Side-chain changes in a nanobody against a bacterial DUF5615 protein

The starting design is a 123-residue nanobody that sits against its target, a bacterial DUF5615 domain-containing protein, using both its framework and its CDR loops. Every structure and every shift in binding described here is computed by a model that rates predicted interfaces; none is measured.

Target sequence: MKILFDQGTPVPLRLALSGHDVATAAELGWSRLSNGELIAAAETSGFECMITTDQNLKYQQNLTQRKVAIVVLLSASWPRIRAHCETVLAAVESTPAGGYREVPIGQASR

Starting nanobody: DVQLVESGGGLVQPGGSLRLSCAASGFTFSRAPMSWFRQAPGKEREFIGAINTRGDSTYYADSEKGRFTISRDNSKNTLYLQMNSLRPEDTAVYYCAAYGFTSRRRGRVLIYWGQGTLVTVSS

Folding the sequences together gives this model.
Amino acid sequence: MKILFDQGTPVPLRLALSGHDVATAAELGWSRLSNGELIAAAETSGFECMITTDQNLKYQQNLTQRKVAIVVLLSASWPRIRAHCETVLAAVESTPAGGYREVPIGQASR
Amino acid sequence: DVQLVESGGGLVQPGGSLRLSCAASGFTFSRAPMSWFRQAPGKEREFIGAINTRGDSTYYADSEKGRFTISRDNSKNTLYLQMNSLRPEDTAVYYCAAYGFTSRRRGRVLIYWGQGTLVTVSS
Repeated sequence: MKILFDQGTPVPLRLALSGHDVATAAELGWSRLSNGELIAAAETSGFECMITTDQNLKYQQNLTQRKVAIVVLLSASWPRIRAHCETVLAAVESTPAGGYREVPIGQASR
Repeated sequence: DVQLVESGGGLVQPGGSLRLSCAASGFTFSRAPMSWFRQAPGKEREFIGAINTRGDSTYYADSEKGRFTISRDNSKNTLYLQMNSLRPEDTAVYYCAAYGFTSRRRGRVLIYWGQGTLVTVSS
């Protein structure tokens, strides 16, 4: 699966997604794109899923006509996300094209 | 080796038009999404727009406001940028880029850059 990280998504998460092709917005020169622009550029460029930590995305964007699956992590904290990488991977792999999924992130483990 | 070579840059007057070309080799052009970027002196590289593999879907950054058109000819391995109504602030080095998706256990999306072509808009 071709996966895009927005600027708020912790880059180390890509190691938990090693079965997939991951790029960050920064790697593609898309750091300055708004959320709507980023989603559209991702669709045009053949990305299948976008991971974001922007919990307000659904209130800001019309998602009903999108072709890219959107996975929202409900924390931007890498220590917390790191403790729940298998949940993130499952969400990415289970969200259909054009789907929208919010992923609750629990506490960091020791 | 992947090679992207831009051409068609030059000096043009404000309000003028220019068509840039990007000749591609060393990869399967028809399987690569493509994009155009530019970099003005002293500024970061700026995304202009992207085109899908078939050339039937394009996206443009909001800043372009409909003056630029991206197209491709897969039979000629060539990407195009049509620029109209040029302004002095469009002066920049223009780059084409290709996205190489590598399917591996730890795969990354690779990006390949051309060397750029200079566009100068001045009276």

Numbering is sequential along each chain, with no antibody scheme. The nanobody's framework residue F37 rests on target L28 and G29, its F47 on target W30 and L33, and its E44 forms a salt bridge with target R32. Binder D62 makes a backbone hydrogen bond to target E37, despite their like charges. P33 in CDR1 touches target S45, while Y59 in CDR2 lies along the target's helical E37, A40, A41 and T44. In CDR3, Y99 meets target L28, F101 meets target K2 and F47, R108 pairs with target E27 close to the like-charged R14, and V109 bonds backbone to backbone with target strand residue V22. Each candidate alters the nanobody's parent sequence, meaning the best design so far.

1. Q: What does G107Y do in CDR3? A: Predicted affinity decreases. The glycine only grazes target S18, H20, D21 and V22, and with tyrosine the nanobody cannot be placed reliably. The loop may have little room for a ring here, although no dependable structure shows this.

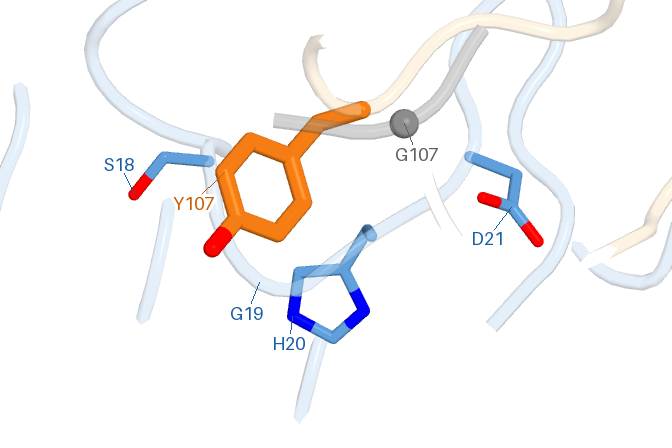
G107Y, with the old side chain gray, the new one orange, and target S18, G19, H20 and D21 blue. Throughout, dashed lines are the polar contacts of just the one model drawn; only those that persist from model to model count as bonds in the text.

2. Q: How does R105L, also in CDR3, fare? A: It is predicted to be neutral and is not kept. Neither arginine nor leucine holds a lasting contact with the target, which probably explains why exchanging a charge for a hydrophobic group matters so little.

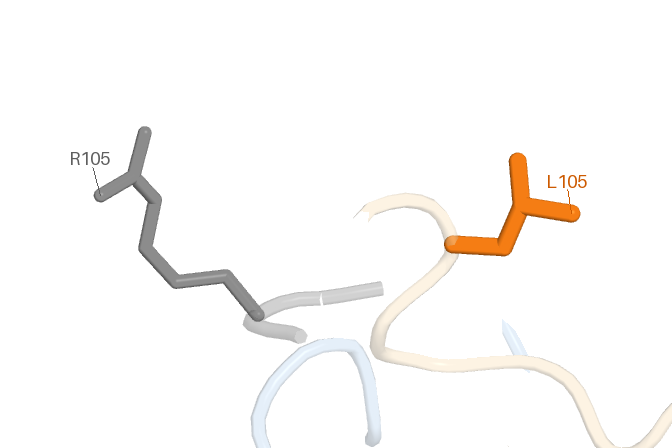
R105L, with the old binder overlaid on the new pose and no target residue near enough to draw.

3. Q: What follows from P33T in CDR1? A: The candidate scores below the parent sequence. Proline rests against target S45, whereas the threonine version has no trustworthy placement. Proline's ring restricts the backbone, so it may help shape the loop as well as supply a contact.

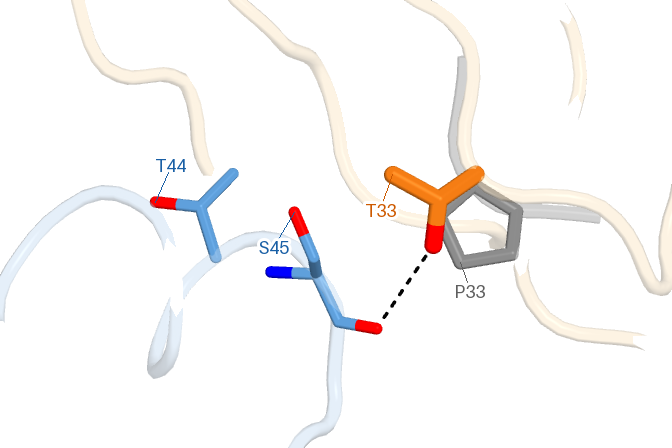
P33T beside target T44 and S45.

4. Q: What happens with S103G in CDR3? A: Predicted affinity increases, and the change is carried forward. Serine merely brushes target D21, but glycine makes a backbone hydrogen bond to it, and binder Y99 gains packing against target W30. Glycine's conformational freedom plausibly lets the main chain turn toward the aspartate.

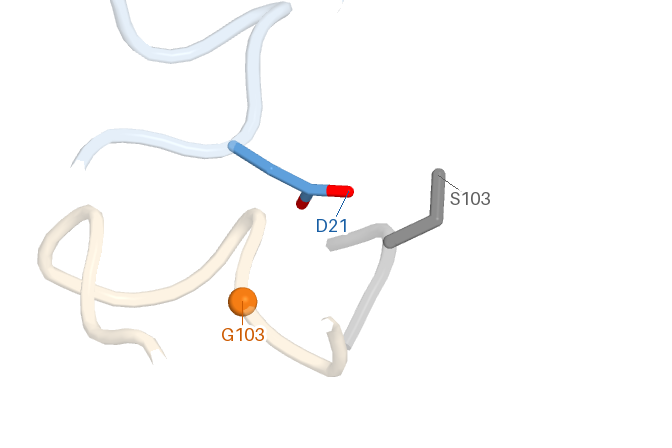
S103G near target D21, with the old binder superimposed on the new pose.

5. Q: Does adding a hydroxyl in CDR3, through F101Y, matter? A: It is predicted to be deleterious. Phenylalanine lies against target K2 and F47; tyrosine lies against target D21 instead, while binder V109 picks up K2. The nonpolar surface offered by a lysine stem and an aromatic ring seems to suit phenylalanine better.

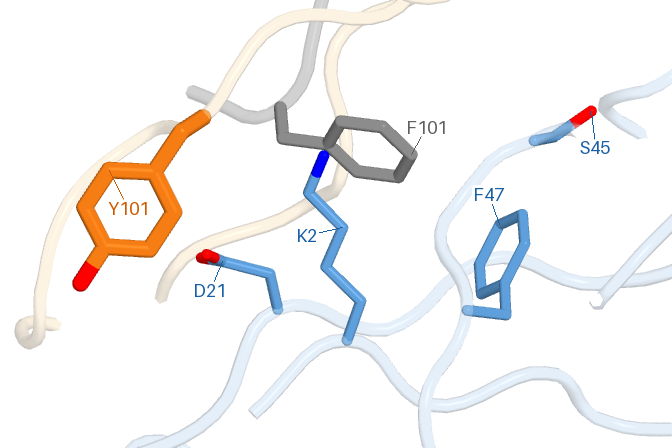
F101Y among target K2, D21, S45 and F47.

6. Q: How does Y59R in CDR2 compare? A: It scores below the parent sequence. Tyrosine covers target E37, A40, A41 and T44, and the arginine complex is too uncertain to interpret. Although arginine could in principle pair with the glutamate, its charge may be a poor match for the alanines and threonine.

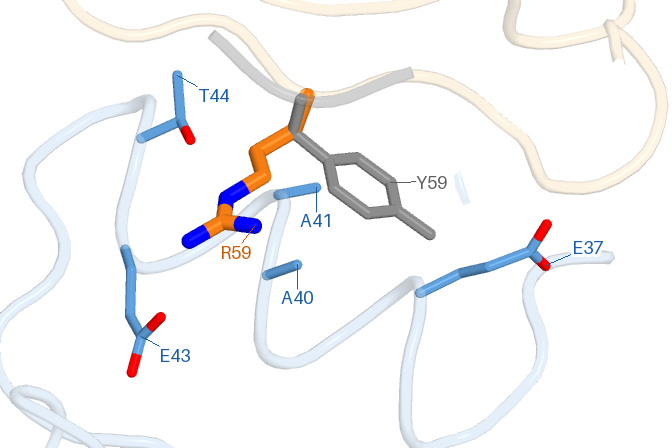
Y59R with target E37, A40, A41, E43 and T44.

7. Q: What is the effect of R104G in CDR3? A: Predicted affinity increases greatly, making S103G/R104G the parent sequence. Arginine only skims target S18 and D21, whereas glycine hydrogen-bonds to D21 through its backbone. Binder T102 gains backbone and side-chain bonds to the same aspartate, and binder I111 reaches target E27. Adjacent glycines appear to let the loop curl around the carboxylate, a good acceptor for main-chain NH groups.

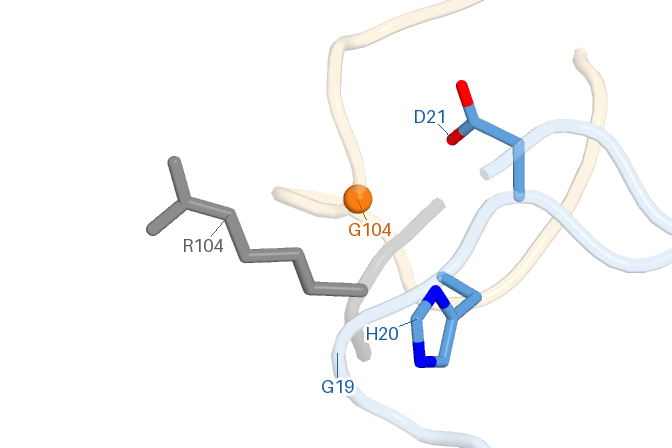
R104G near target G19, H20 and D21, with the old binder overlaid on the new pose.

8. Q: Where does T102Y, in the same loop, rank? A: It scores below the parent sequence. Tyrosine retains the backbone hydrogen bond to target D21 but loses the one from threonine's side chain. Both residues carry a hydroxyl, but tyrosine presumably holds it too far out to serve.

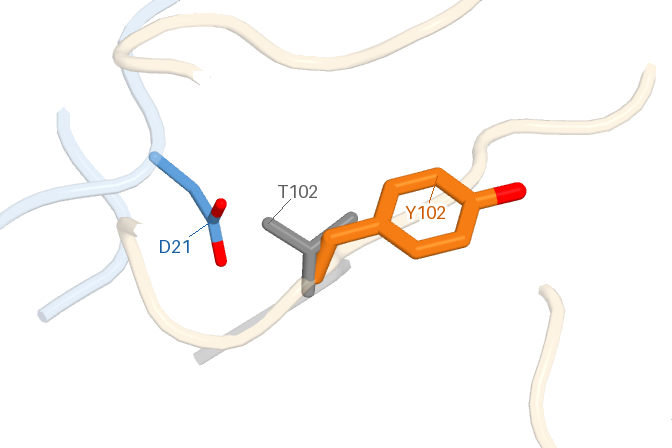
T102Y next to target D21.

9. Q: What does P33T do on the S103G/R104G background? A: It is predicted to be strongly deleterious. Proline still touches target S45, and threonine again leaves the binding arrangement unresolved. The altered CDR3 apparently cannot make up for whatever proline provides in CDR1.

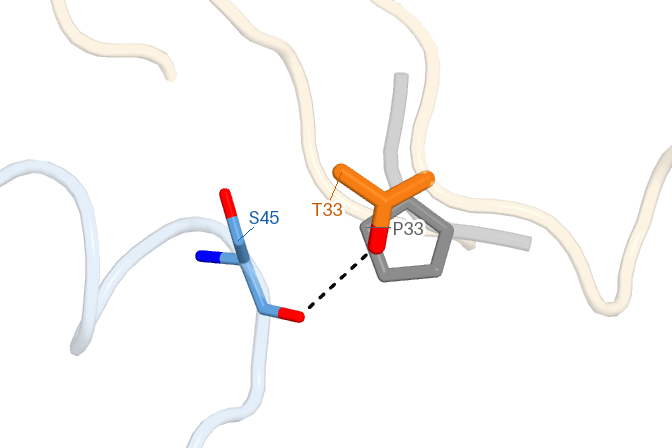
P33T alongside target S45.

10. Q: And S35G, also in CDR1? A: Predicted affinity decreases sharply. Serine has only a glancing contact with target W30, and glycine has no persistent one. So small a difference in contacts does not explain so large an effect; serine may support the nanobody's own structure.

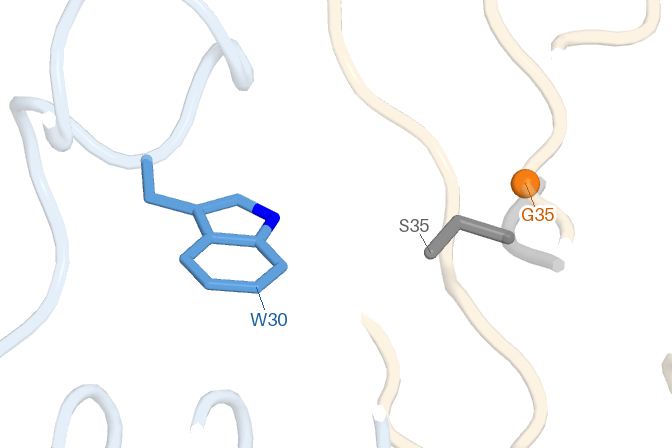
S35G near target W30.

11. Q: What comes of swapping isomers with I111L in CDR3? A: The change is predicted to be deleterious. Isoleucine leans on target E27 and L28, while leucine retains only L28. Moving the branch point away from the backbone may give a shape that fits this site less well.

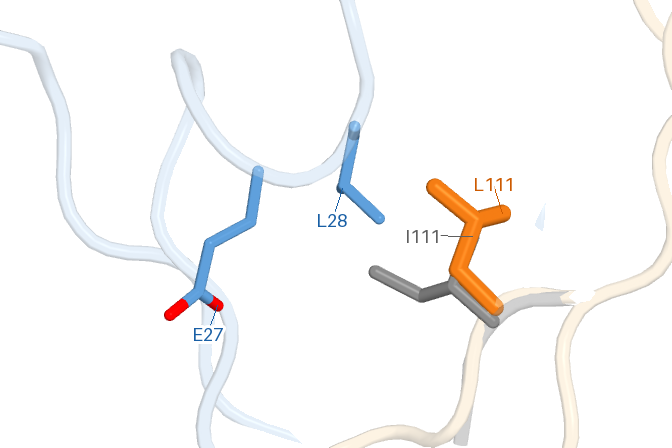
I111L with target E27 and L28.

12. Q: How does CDR3 respond to G103E? A: The candidate scores far below the parent sequence. Glutamate finds no stable partner, and the hydrogen bonds from binder positions 102, 103 and 104 to target D21 all disappear. A new backbone bond between binder G107 and target H20 does not compensate. Added bulk and a negative charge near the aspartate probably disrupt the turn.

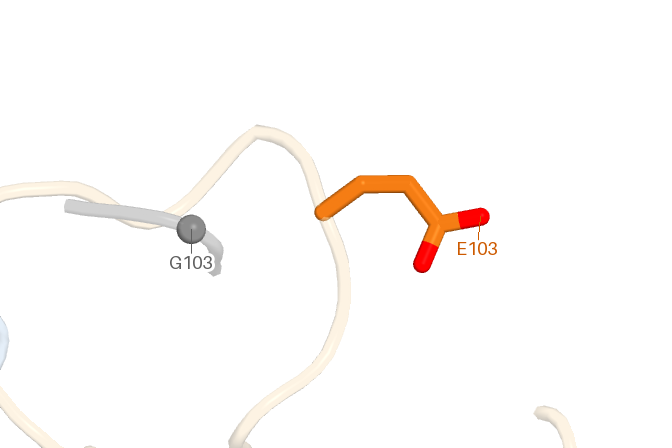
G103E, with the old binder superimposed on the new pose and no target residue in drawing range.

13. Q: What about I111V in CDR3? A: It is predicted to be beneficial and joins the parent sequence. Valine only brushes target E27 and L28, where isoleucine packs. However, binder Y99 gains hydrogen bonds to target W30 and the L28 backbone, and binder E44 now packs against target R32. A smaller side chain that keeps isoleucine's early branch may let other residues settle closer.

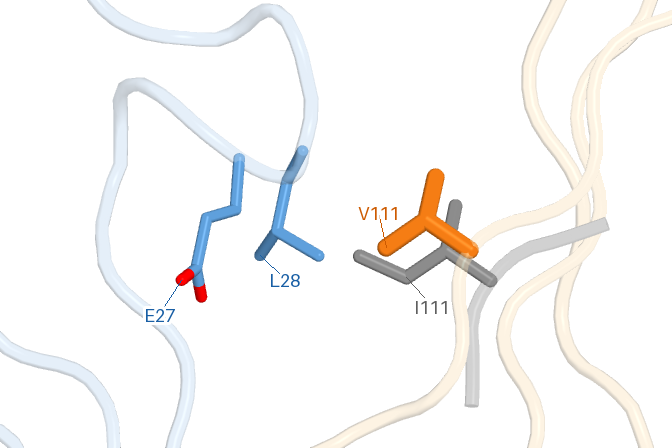
I111V beside target E27 and L28.

14. Q: How does P33L perform in CDR1? A: Predicted affinity decreases steeply. Proline sits against target S45, but leucine yields no reliable picture of the complex. Since polar and hydrophobic replacements both lose ground, proline's compact shape or backbone constraint is likely what counts.

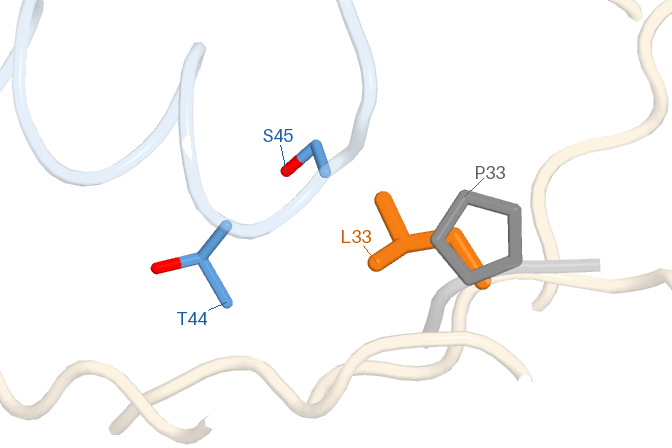
P33L with target T44 and S45.

15. Q: What results from G104H in CDR3? A: It scores below the parent sequence. Glycine's backbone bond to target D21 goes, histidine makes no consistent contact, and binder V109 loses its packing on target F47. A side chain here seems to disturb the loop beyond its own position.

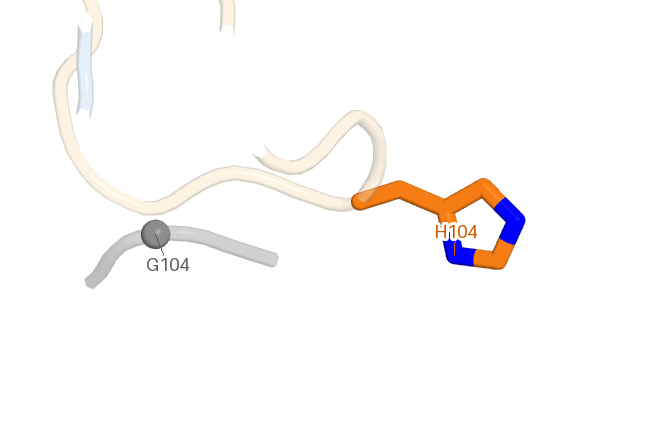
G104H, with the old binder overlaid on the new pose and no target residue close enough to show.

16. Q: What if G104R restores the starting residue? A: Predicted affinity decreases. Arginine rests on target G19 but gives up the backbone hydrogen bond to target D21. No salt bridge replaces that bond, suggesting that loop geometry matters more here than an opposite charge.

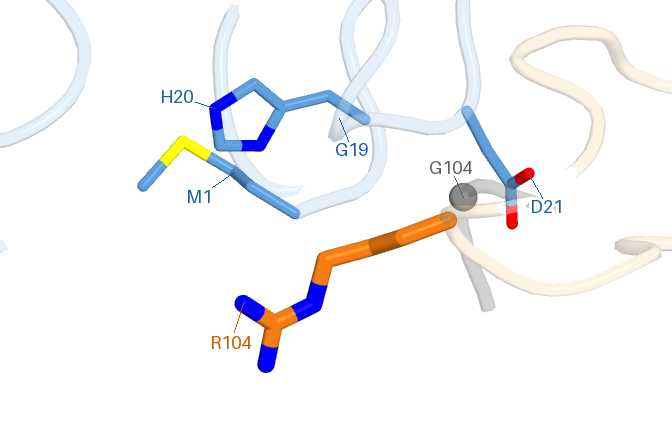
G104R among target M1, G19, H20 and D21.

17. Q: What does Y59V do in CDR2? A: It scores about level with the parent sequence, so tyrosine stays. Valine keeps target A40, A41 and T44 but loses E37, while binder N52 gains contact with target T44. Together with Y59R, this suggests that the patch needs nonpolar cover, with or without a ring.

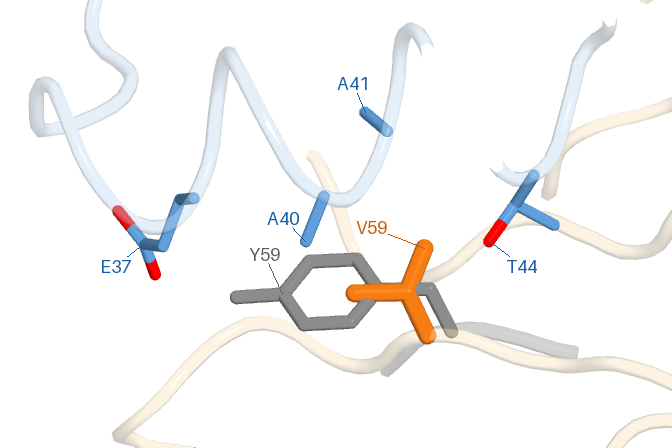
Y59V against target E37, A40, A41 and T44.

18. Q: How does G107L in CDR3 turn out? A: It is predicted to be deleterious. Glycine lightly touches target R14, S18, H20 and V22. Leucine makes a backbone hydrogen bond to target R14 and packs against L15, while binder D62 loses its packing on target E37. As may also hold for tyrosine here, accommodating bulk could cost more than local contacts return.

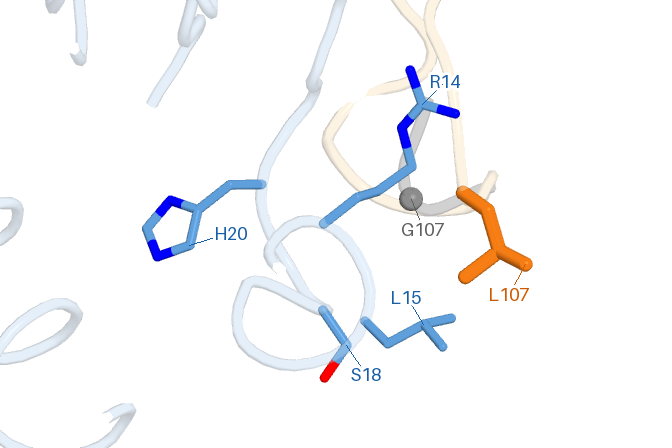
G107L near target R14, L15, S18 and H20.

19. Q: Where does G104Y in CDR3 stand? A: It scores below the parent sequence. The backbone bond to target D21 is lost, and the ring finds no lasting contact. Tyrosine, histidine and arginine all trail glycine, consistent with a turn that disfavors large side chains.

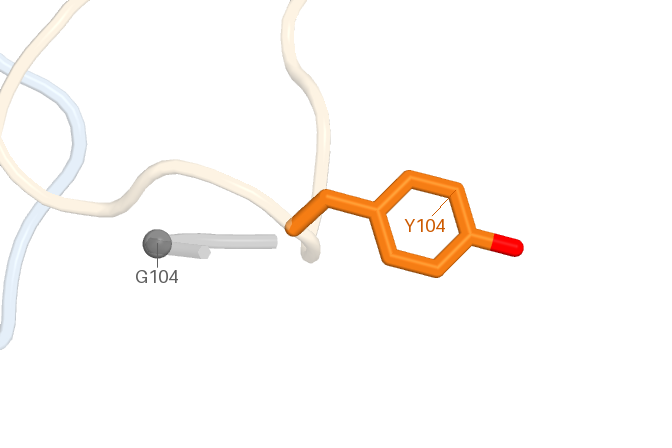
G104Y, with the old binder superimposed on the new pose and no target residue near enough to draw.

The best design is S103G/R104G/I111V, which scores far above the start and has a confidently predicted interface.

Final nanobody: DVQLVESGGGLVQPGGSLRLSCAASGFTFSRAPMSWFRQAPGKEREFIGAINTRGDSTYYADSEKGRFTISRDNSKNTLYLQMNSLRPEDTAVYYCAAYGFTGGRRGRVLVYWGQGTLVTVSS

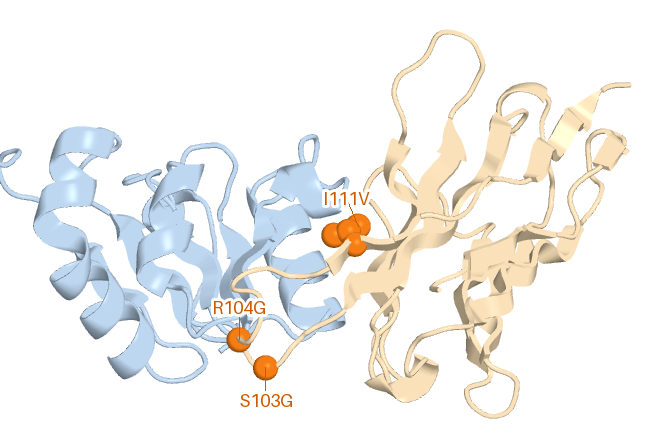
The whole final complex, with the target pale blue, the binder pale orange and S103G/R104G/I111V marked by orange spheres.

Against this target, the predictions favor a CDR3 that hydrogen-bonds to target D21 largely through its backbone, with threonine at binder position 102 and glycines at 103 and 104. Nearby, they favor phenylalanine at 101 against target K2 and F47, and glycine at 107. Valine is preferred at 111, accompanied by hydrogen bonds from binder Y99 to target L28 and W30. In the other loops, the preferences are proline at 33, serine at 35, and tyrosine or valine at 59 over target A40, A41 and T44.

Binder F37, F47 and V109 supply nonpolar packing, V109 and D62 add backbone hydrogen bonds, and E44 pairs with target R32, although no candidate tests alternatives at these positions. The predictions argue against bulky residues at binder 104 or 107, glutamate at 103, tyrosine at 101 or 102, leucine at 111, arginine at 59, glycine at 35, and threonine or leucine at 33. Above all, they favor leaving CDR3 enough room to bring its main chain close to the target's aspartate.